Client: The target is the RNA polymerase sigma factor 70 region 4 type 2 domain-containing protein from Sphingobacterium.

Target sequence: MNTFDEIFFKDIFHTYYDKIFLGFYKRTNSYEIAQDLTQLTFIKFWNYRDSHDFNLSAEIQLFRKAKLIFIDWLRKQANERELMKSIKESGKINFEEIQVDLKNSLSHAVDQLPPMRKKVFLLSYIEGFSHKEIAEKLNISIRTVDGHVLKALQQLRKILALIFILQNIN

Starting minibinder: NDDDDDDDKTIEIIIRILIIKLGEGLKIFKKLIKLLKNSKGGKEILLEAIDKVIDQMFFLLLKIWRLIIEKDKIKDDDDD

The predicted pose of the binder on its target:
């Protein structure tokens, strides 16, 4: 049945609420903010239901709305006028080149992690899975996941610190 | 949703501000390294300060990296 009605909405809500919430909680570090953003996501999902494409996954369309809600939250946290002033004053900076260099440097550091530590770190930090979800996915304890994430951060910090020091000794 | 272009601009602006802040941290790091090379005493204090600046730059780098990936995910969704 290709109808966005209350039954369809309730199914999506019950299926995805916790995943959406945990994604916001990880990014905002606040239960209350994560709850608000999750509620806004489902409100927008319902309000724009006439635009829903049943040829695309409901999950994809829902998570696109969650992404937009998060970006709007980021904008409201930042002082928009101060951001624009800083960008204008930085006109000599090649931001595109710097972004490529930063992405490559961190990717190189991540590649030096032991395989399981790298896998857990990327699932947690990039893919946004909860430590519980990672534990279930990899059939390991939550405590082991916590340890991998902590050790990954410690190793990445050491590698990047060494790179900064070596690049600046000369 | 017709807000995708505005979202790219918002993420890009935030990334650029954080890159500027990283550059400020690098200037402090370079000054501390120069002081360490020329120091005859107080190296422990300088090393502690360098450690704190590296820590600050590391977490700033992680934030920038996550935002770049978030931006790239929006671009990939538009290209499919």
């Amino acid at each position: 049945m290709n109808t966005f009605d209350e039954i369809f909405f309730k199914d999506i809500f019950h299926t995805y609420y916790d995943k959406i919430f945990l994604g916001f909680y990880k990014r905002t570090n606040s239960y209350e903010i994560a709850q608000d953003l999750t509620q806004l996501t489902f409100i927008k999902f319902w309000n724009y239901r006439d635009s829903h494409d049943f040829n695309l996954s409901a999950e994809i369309q829902l998570f696109r709305k969650a992404k937009l809600i998060f970006i709007d939250w980021l904008r409201k946290q930042a002082n928009e006028r101060e951001l624009m002033k800083s960008i204008k004053e930085s006109g000599k900076i090649n931001f595109e080149e710097i972004q490529v260099d930063l992405k490559n440097s961190l990717s190189h550091a991540v590649d030096q992690l032991p395989p399981m530590r790298k896998k857990v770190f990327l699932l947690s930090y990039i893919e946004g899975f909860s430590h519980k979800e990672i534990a279930e996915k990899l059939n390991i304890s939550i405590r082991t996941v916590d340890g991998h994430v902590l050790k990954a951060l410690q190793q990445l910090r050491k590698i990047l610190a060494l790179i900064f020091i070596l690049q600046n000794i000369n | 949703n017709d807000d995708d272009d505005d979202d790219d601009k918002t993420i890009e602006i935030i990334i650029r501000i954080l890159i500027i802040k990283l550059g400020e941290g690098l200037k402090i790091f370079k000054k501390l390294i120069k002081l360490l090379k020329n120091s005859k005493g107080g190296k422990e204090i300088l090393l502690e300060a360098i450690d704190k600046v590296i820590d600050q730059m590391f977490f700033l780098l992680l934030k920038i990296w996550r935002l770049i990936i978030e931006k790239d995910k929006i671009k990939d969704d538009d290209d499919d």

Consultant: Every structure and binding outcome here is a computed prediction, not a measurement.

Client: Would the Thr10→Leu/Lys73→Arg mutant outcompete the starting design?

Consultant: Yes, it is predicted to, and it becomes the parent. In the binder's second helix, Lys73 only grazes the target, whereas Arg73 forms a salt bridge with target Glu127. In the first helix, Leu10 gives up threonine's packing against target Ile71 and Arg75. The bridge is the likelier benefit, though neither mutation is tested alone.

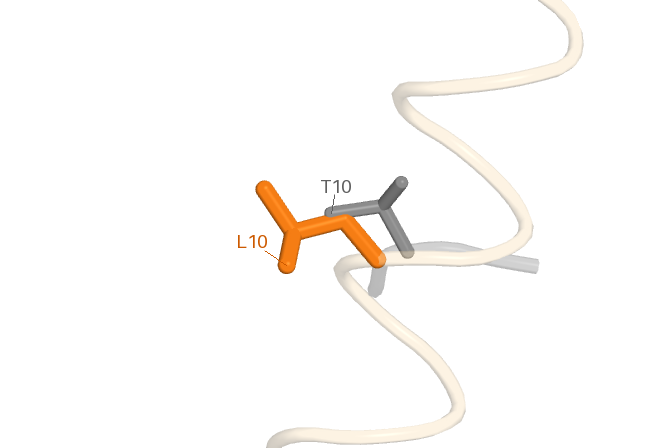
Thr10→Leu, with the old side chain gray and the new orange; target residues, blue in close-ups, are too distant to appear. In every panel, a dashed line is a polar contact in that particular model; the discussion ignores those that don't recur across predictions.

Client: True or false: Ala49→Ile/Gln56→Thr would outperform the parent.

Consultant: False, a tie is predicted, so the parent stays. Neither second-helix position holds a steady target contact before or after, although the pose shifts.

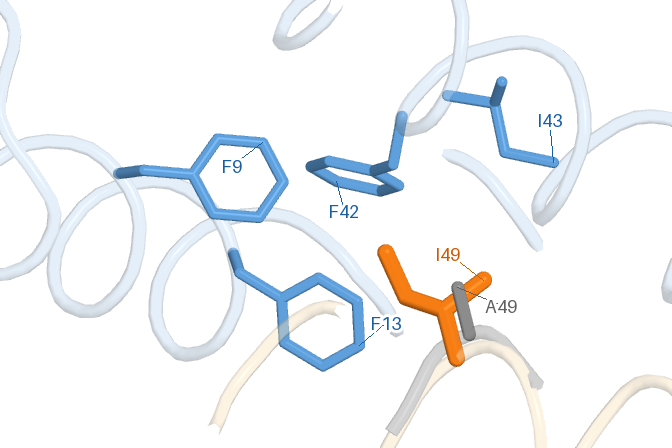
Ala49→Ile, with target Phe9, Phe13, Phe42 and Ile43.

Client: Does Glu48→Asp/Ala49→Lys gain or lose affinity?

Consultant: Neither; predicted affinity is conserved, and the parent is kept. These second-helix residues also stay clear of the target, which probably explains why an added charge is tolerated.

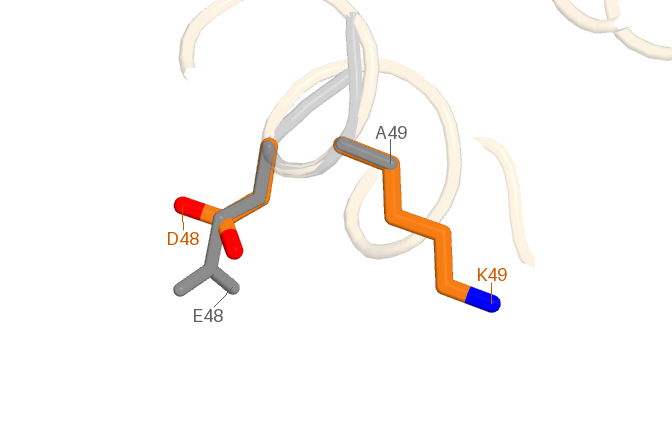
Glu48→Asp/Ala49→Lys, with no target residue near enough to draw.

Client: Would Ile20→Asn/Leu62→Phe beat the parent?

Consultant: No, it is predicted to lose badly and is dropped. In the parent, first-helix Ile20 rests against target Ser86 and Phe95, and second-helix Leu62 against target Leu106. The mutant cannot be placed reliably, so any explanation is tentative: polar asparagine may suit Phe95 poorly, or phenylalanine may be too bulky.

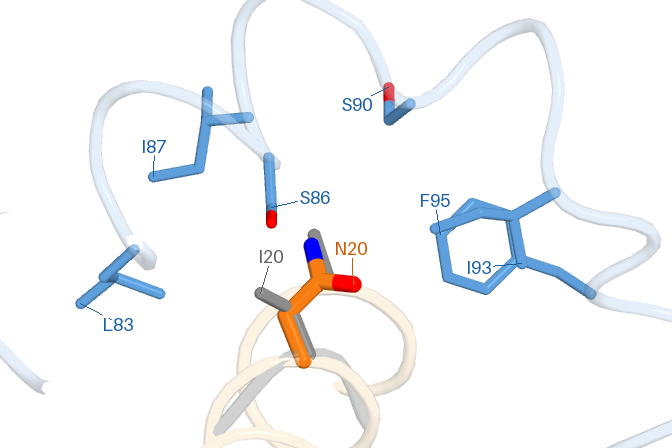
Ile20→Asn laid onto the parent's pose, with target Leu83, Ser86 and Phe95.

Client: True or false: Lys37→Ser/Asp72→Tyr would bind better.

Consultant: False, it is expected to underperform, so we keep the parent. Second-helix Asp72 forms a salt bridge with target Lys103, which uncharged tyrosine can only lean against. First-helix Ser37 also loses lysine's faint touch on target Asn168 and Ile169. The missing charge pair seems the greater cost.

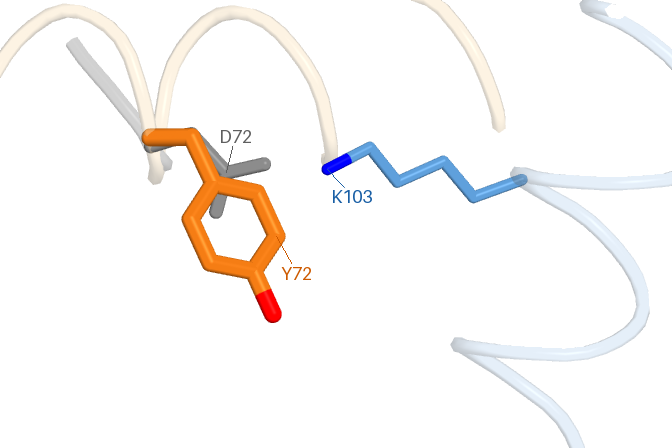
Asp72→Tyr, with target Lys103.

Client: What happens to affinity with Ile45→Met/Trp65→Ser?

Consultant: Predicted affinity falls, and the mutant is set aside. Trp65, in the second helix, packs against target Lys103, Leu106, Val110, Phe121 and Ile126, and hydrogen-bonds to Ser107. Little serine merely brushes target Leu102 and Leu106. Binder position 45 makes no steady contact either way, so the emptied hydrophobic pocket is the probable cause.

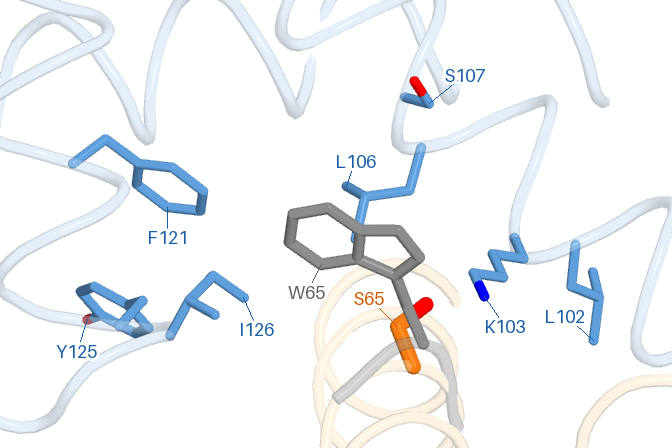
Trp65→Ser, with target Leu106, Ser107, Phe121 and Ile126.

Client: Would Ile15→Thr/Ile69→Val outcompete the parent?

Consultant: No, it loses in the prediction and is not kept. First-helix Thr15 still meets target Gln99, as isoleucine does, but second-helix Val69 hardly reaches target Ile126, against which Ile69 packs. Both side chains shrink, and either could weaken the fit.

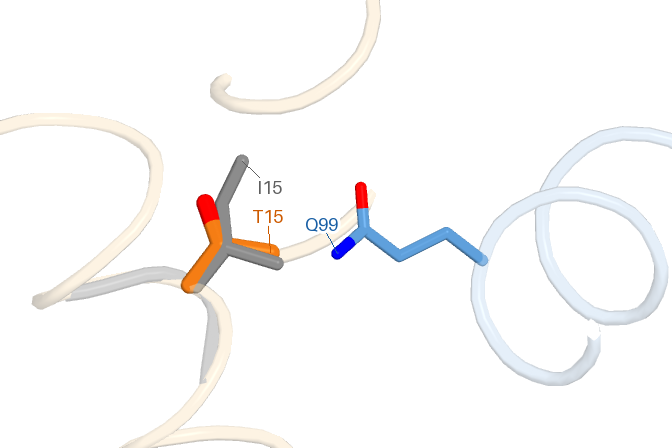
Ile15→Thr, with target Gln99.

Client: True or false: Arg16→Leu/Ile28→Phe would outperform the parent.

Consultant: False, weaker binding is predicted, so the parent stands. Both sit in the first helix, where position 28 has no steady target contact with either residue. Arg16 lies against target Phe95 and pairs with Glu96. Leucine keeps the packing but loses the salt bridge, which plausibly accounts for the decline.

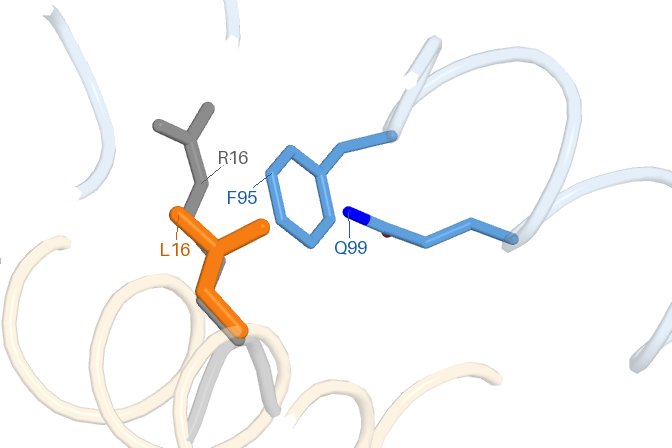
Arg16→Leu, with target Phe95 and Gln99.

Client: Does Ile19→Val/Trp65→Ile gain or lose affinity?

Consultant: It loses a great deal of predicted affinity and is discarded. First-helix Val19 retains isoleucine's contacts with target Phe95 and Ile98. Ile65 touches target Leu102, Lys103 and Leu106, but misses Val110, Phe121, Ile126 and the Ser107 hydrogen bond. Hydrophobicity alone apparently cannot replace tryptophan's reach, though the contacts don't explain why this mutant suffers more than the serine one.

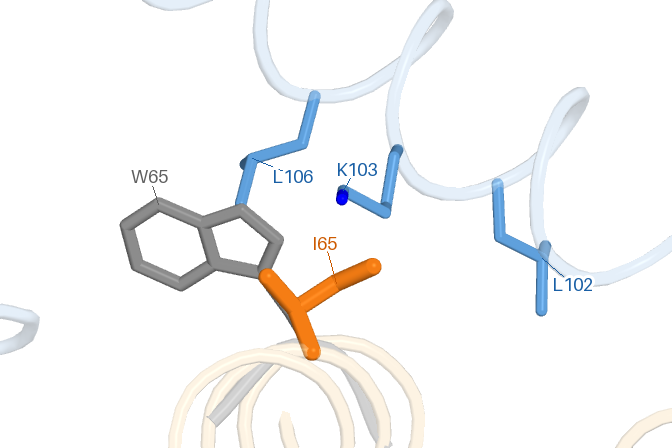
Trp65→Ile, with target Leu102, Lys103 and Leu106.

Client: Would Leu26→Asn/Leu61→Ser beat the parent?

Consultant: Yes, the model favors it, making it the new parent. First-helix Leu26 scarcely meets target Asn168, while Asn26 hydrogen-bonds to it. Second-helix Leu61 packs against target Leu102 and Phe164, which serine only skims. The pose shifts, so the gain could reflect the polar pairing, room to settle differently, or both.

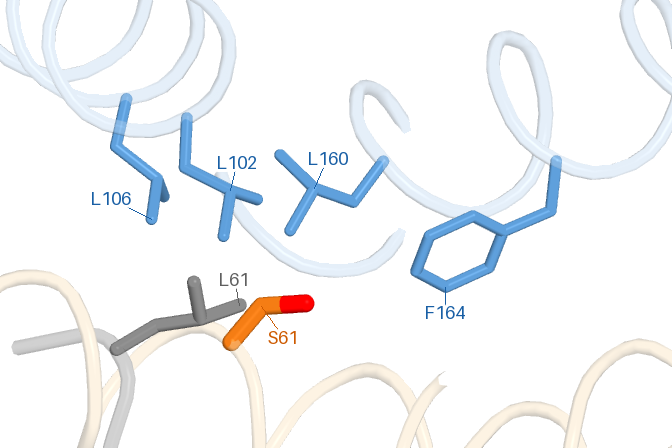
Leu61→Ser, with target Leu102, Leu106, Leu160 and Phe164.

Client: True or false: Asp7→Glu/Phe29→Leu would outperform this parent.

Consultant: True, it is predicted to, and it takes over as parent. Both are first-helix mutations. Asp7 has no steady contact, but the longer Glu7 forms a salt bridge with target Arg27 and packs against Phe70 and Leu74. Leu29 keeps phenylalanine's contact with target Phe164 while releasing Ile165 and Asn168. As the pose shifts, binder Asp4 pairs with target Lys67, and binder Leu10 meets target Leu74 and Arg75. These gains may outweigh losses such as the hydrogen bond from binder Trp65 to target Ser107.

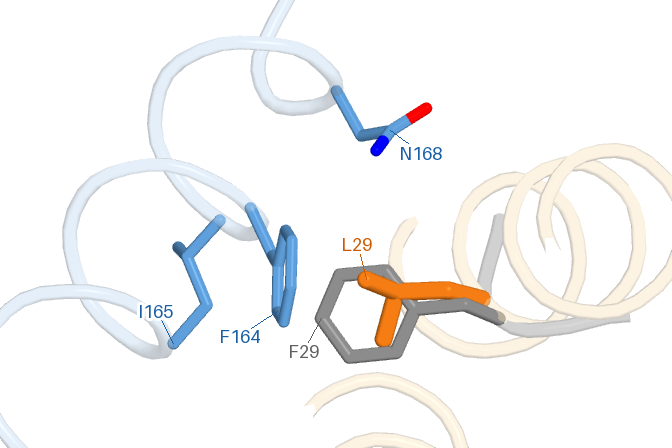
Phe29→Leu, with target Phe164, Ile165 and Asn168.

Client: How does Asp55→Thr/Arg66→Lys affect affinity?

Consultant: Predicted affinity holds level, and the parent remains. In the second helix, Thr55 replaces aspartate's salt bridge to target Arg157 with a hydrogen bond. Lys66 keeps arginine's hydrogen bond to the backbone of target Tyr125, but not those to Lys26 and Arg27. The surviving polar contacts may be enough.

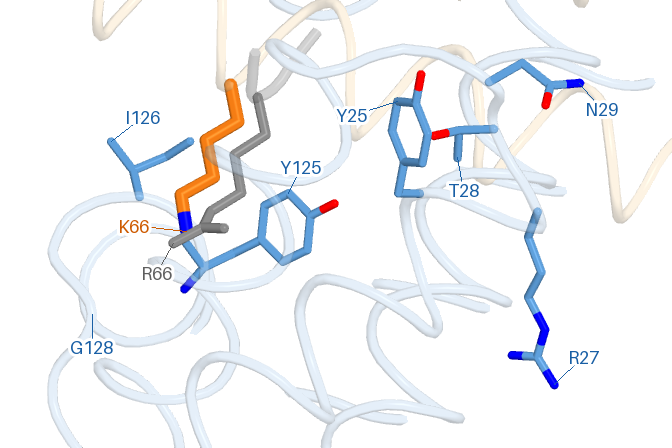
Arg66→Lys, with target Arg27, Asn29 and Tyr125.

Client: Would Gly23→Asp/Lys30→His outcompete the parent?

Consultant: Plausibly not; they look evenly matched in the prediction, so nothing is carried forward. In the first helix, Asp23 touches target Ile93 where glycine has no steady contact, and His30 adds a hydrogen bond to target Asn168, against which Lys30 already packs. Extra contacts need not improve a design.

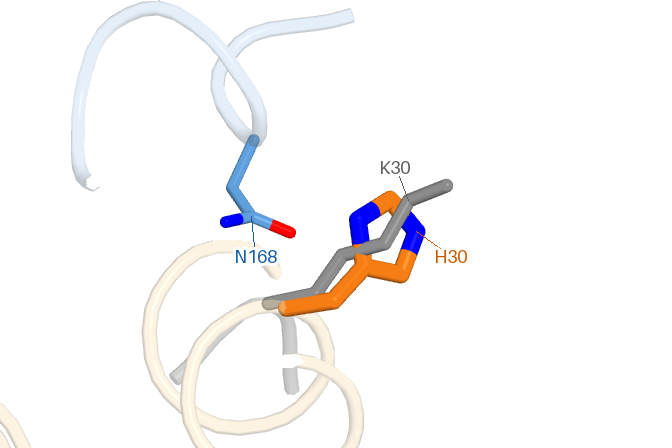
Lys30→His, with target Asn168.

Client: True or false: Ile69→Leu/Glu70→Ile would bind better.

Consultant: False, the two are expected to tie, and the parent stays. In the second helix, Leu69 preserves the packing against target Ile126 that the shorter valine largely loses. Ile70 trades glutamate's salt bridge with target Arg27 for packing, suggesting that this charge pair is dispensable here.

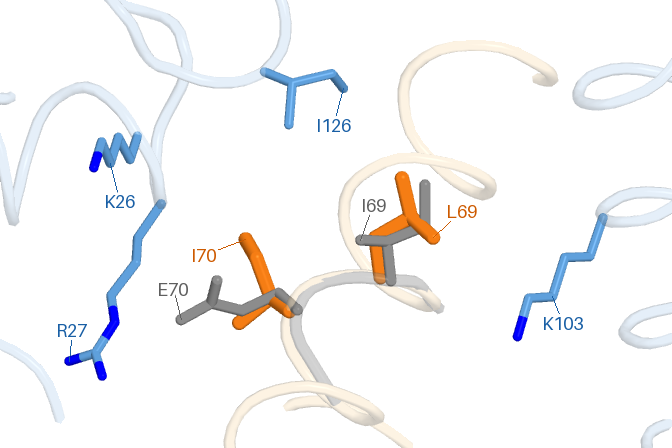
Ile69→Leu/Glu70→Ile, with target Arg27 and Ile126.

Client: Does Arg16→Tyr/Ile54→Met gain or lose affinity?

Consultant: It loses predicted affinity and is passed over. Tyr16 stays against target Phe95 but, like leucine, forfeits the Glu96 salt bridge. Second-helix Met54 keeps isoleucine's contacts with target Ala161 and Ile165, while exchanging Arg157 for Phe164. Both Arg16 replacements point toward the charge mattering, although each comes with another mutation.

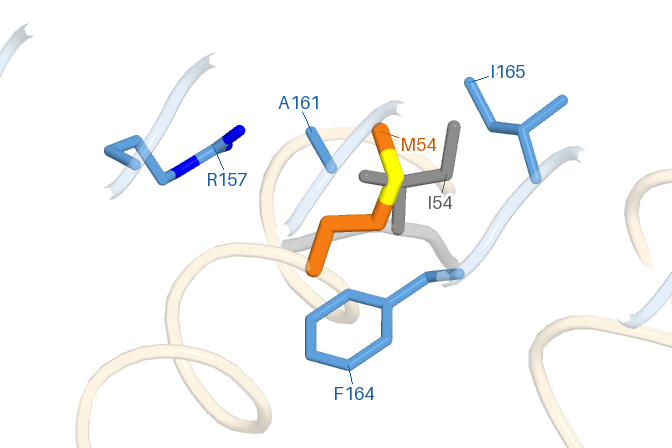
Ile54→Met, with target Arg157, Ala161, Phe164 and Ile165.

Client: Would Glu7→Phe/Ser61→Leu beat the parent?

Consultant: No, it is predicted to fare far worse and is dropped. The model finds no dependable pose. Phenylalanine cannot reproduce Glu7's salt bridge with target Arg27, and leucine might crowd the spot where Ser61 now rests against target Leu102. Earlier parents accommodate Leu61, however, so it cannot simply take the blame.

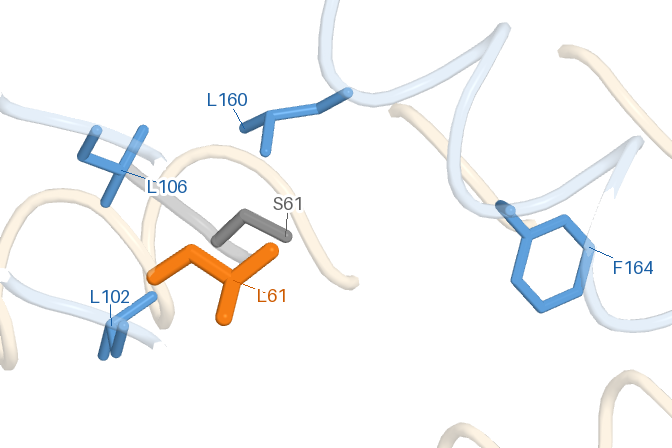
Ser61→Leu, with target Leu102, Leu106, Leu160 and Phe164.

Client: Which design comes out best overall?

Consultant: The one carrying Asp7→Glu/Thr10→Leu/Leu26→Asn/Phe29→Leu/Leu61→Ser/Lys73→Arg. It is predicted to bind far better than the start, with a confidently modelled interface.

Final sequence: NDDDDDEDKLIEIIIRILIIKLGEGNKILKKLIKLLKNSKGGKEILLEAIDKVIDQMFFLSLKIWRLIIEKDRIKDDDDD

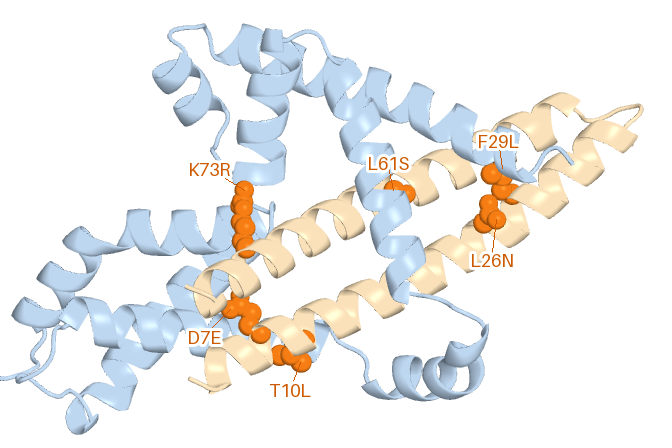
The final complex, target pale blue and binder pale orange, with side chains that differ from the start as orange spheres.

Client: What does this target want from a binder?

Consultant: The predictions favor hydrophobic packing from both helices, supported by complementary charges. Binder Trp65 supplies a large aromatic ring for the pocket around target Leu106, Val110 and Phe121. Binder position 69 suits isoleucine or leucine against target Ile126, and binder Ile19 and Ile20 cover target Phe95. Binder Phe58 lies against target Leu153, Leu156 and Leu160, though no mutant probes it.

The favored charge pairs, binder first, are Glu7 with Arg27, Arg16 with Glu96, Asp72 with Lys103, and Arg73 with Glu127. Binder Asn26, bonded to target Asn168, is favored together with a small residue at binder position 61, while binder positions 48, 49 and 56 appear tolerant.

Since mutations come in pairs, individual credit remains an inference. Still, the predictions argue against shrinking binder Trp65, removing the charges at binder positions 7, 16 or 72, and combining a polar residue at 20 with a bulkier one at 62.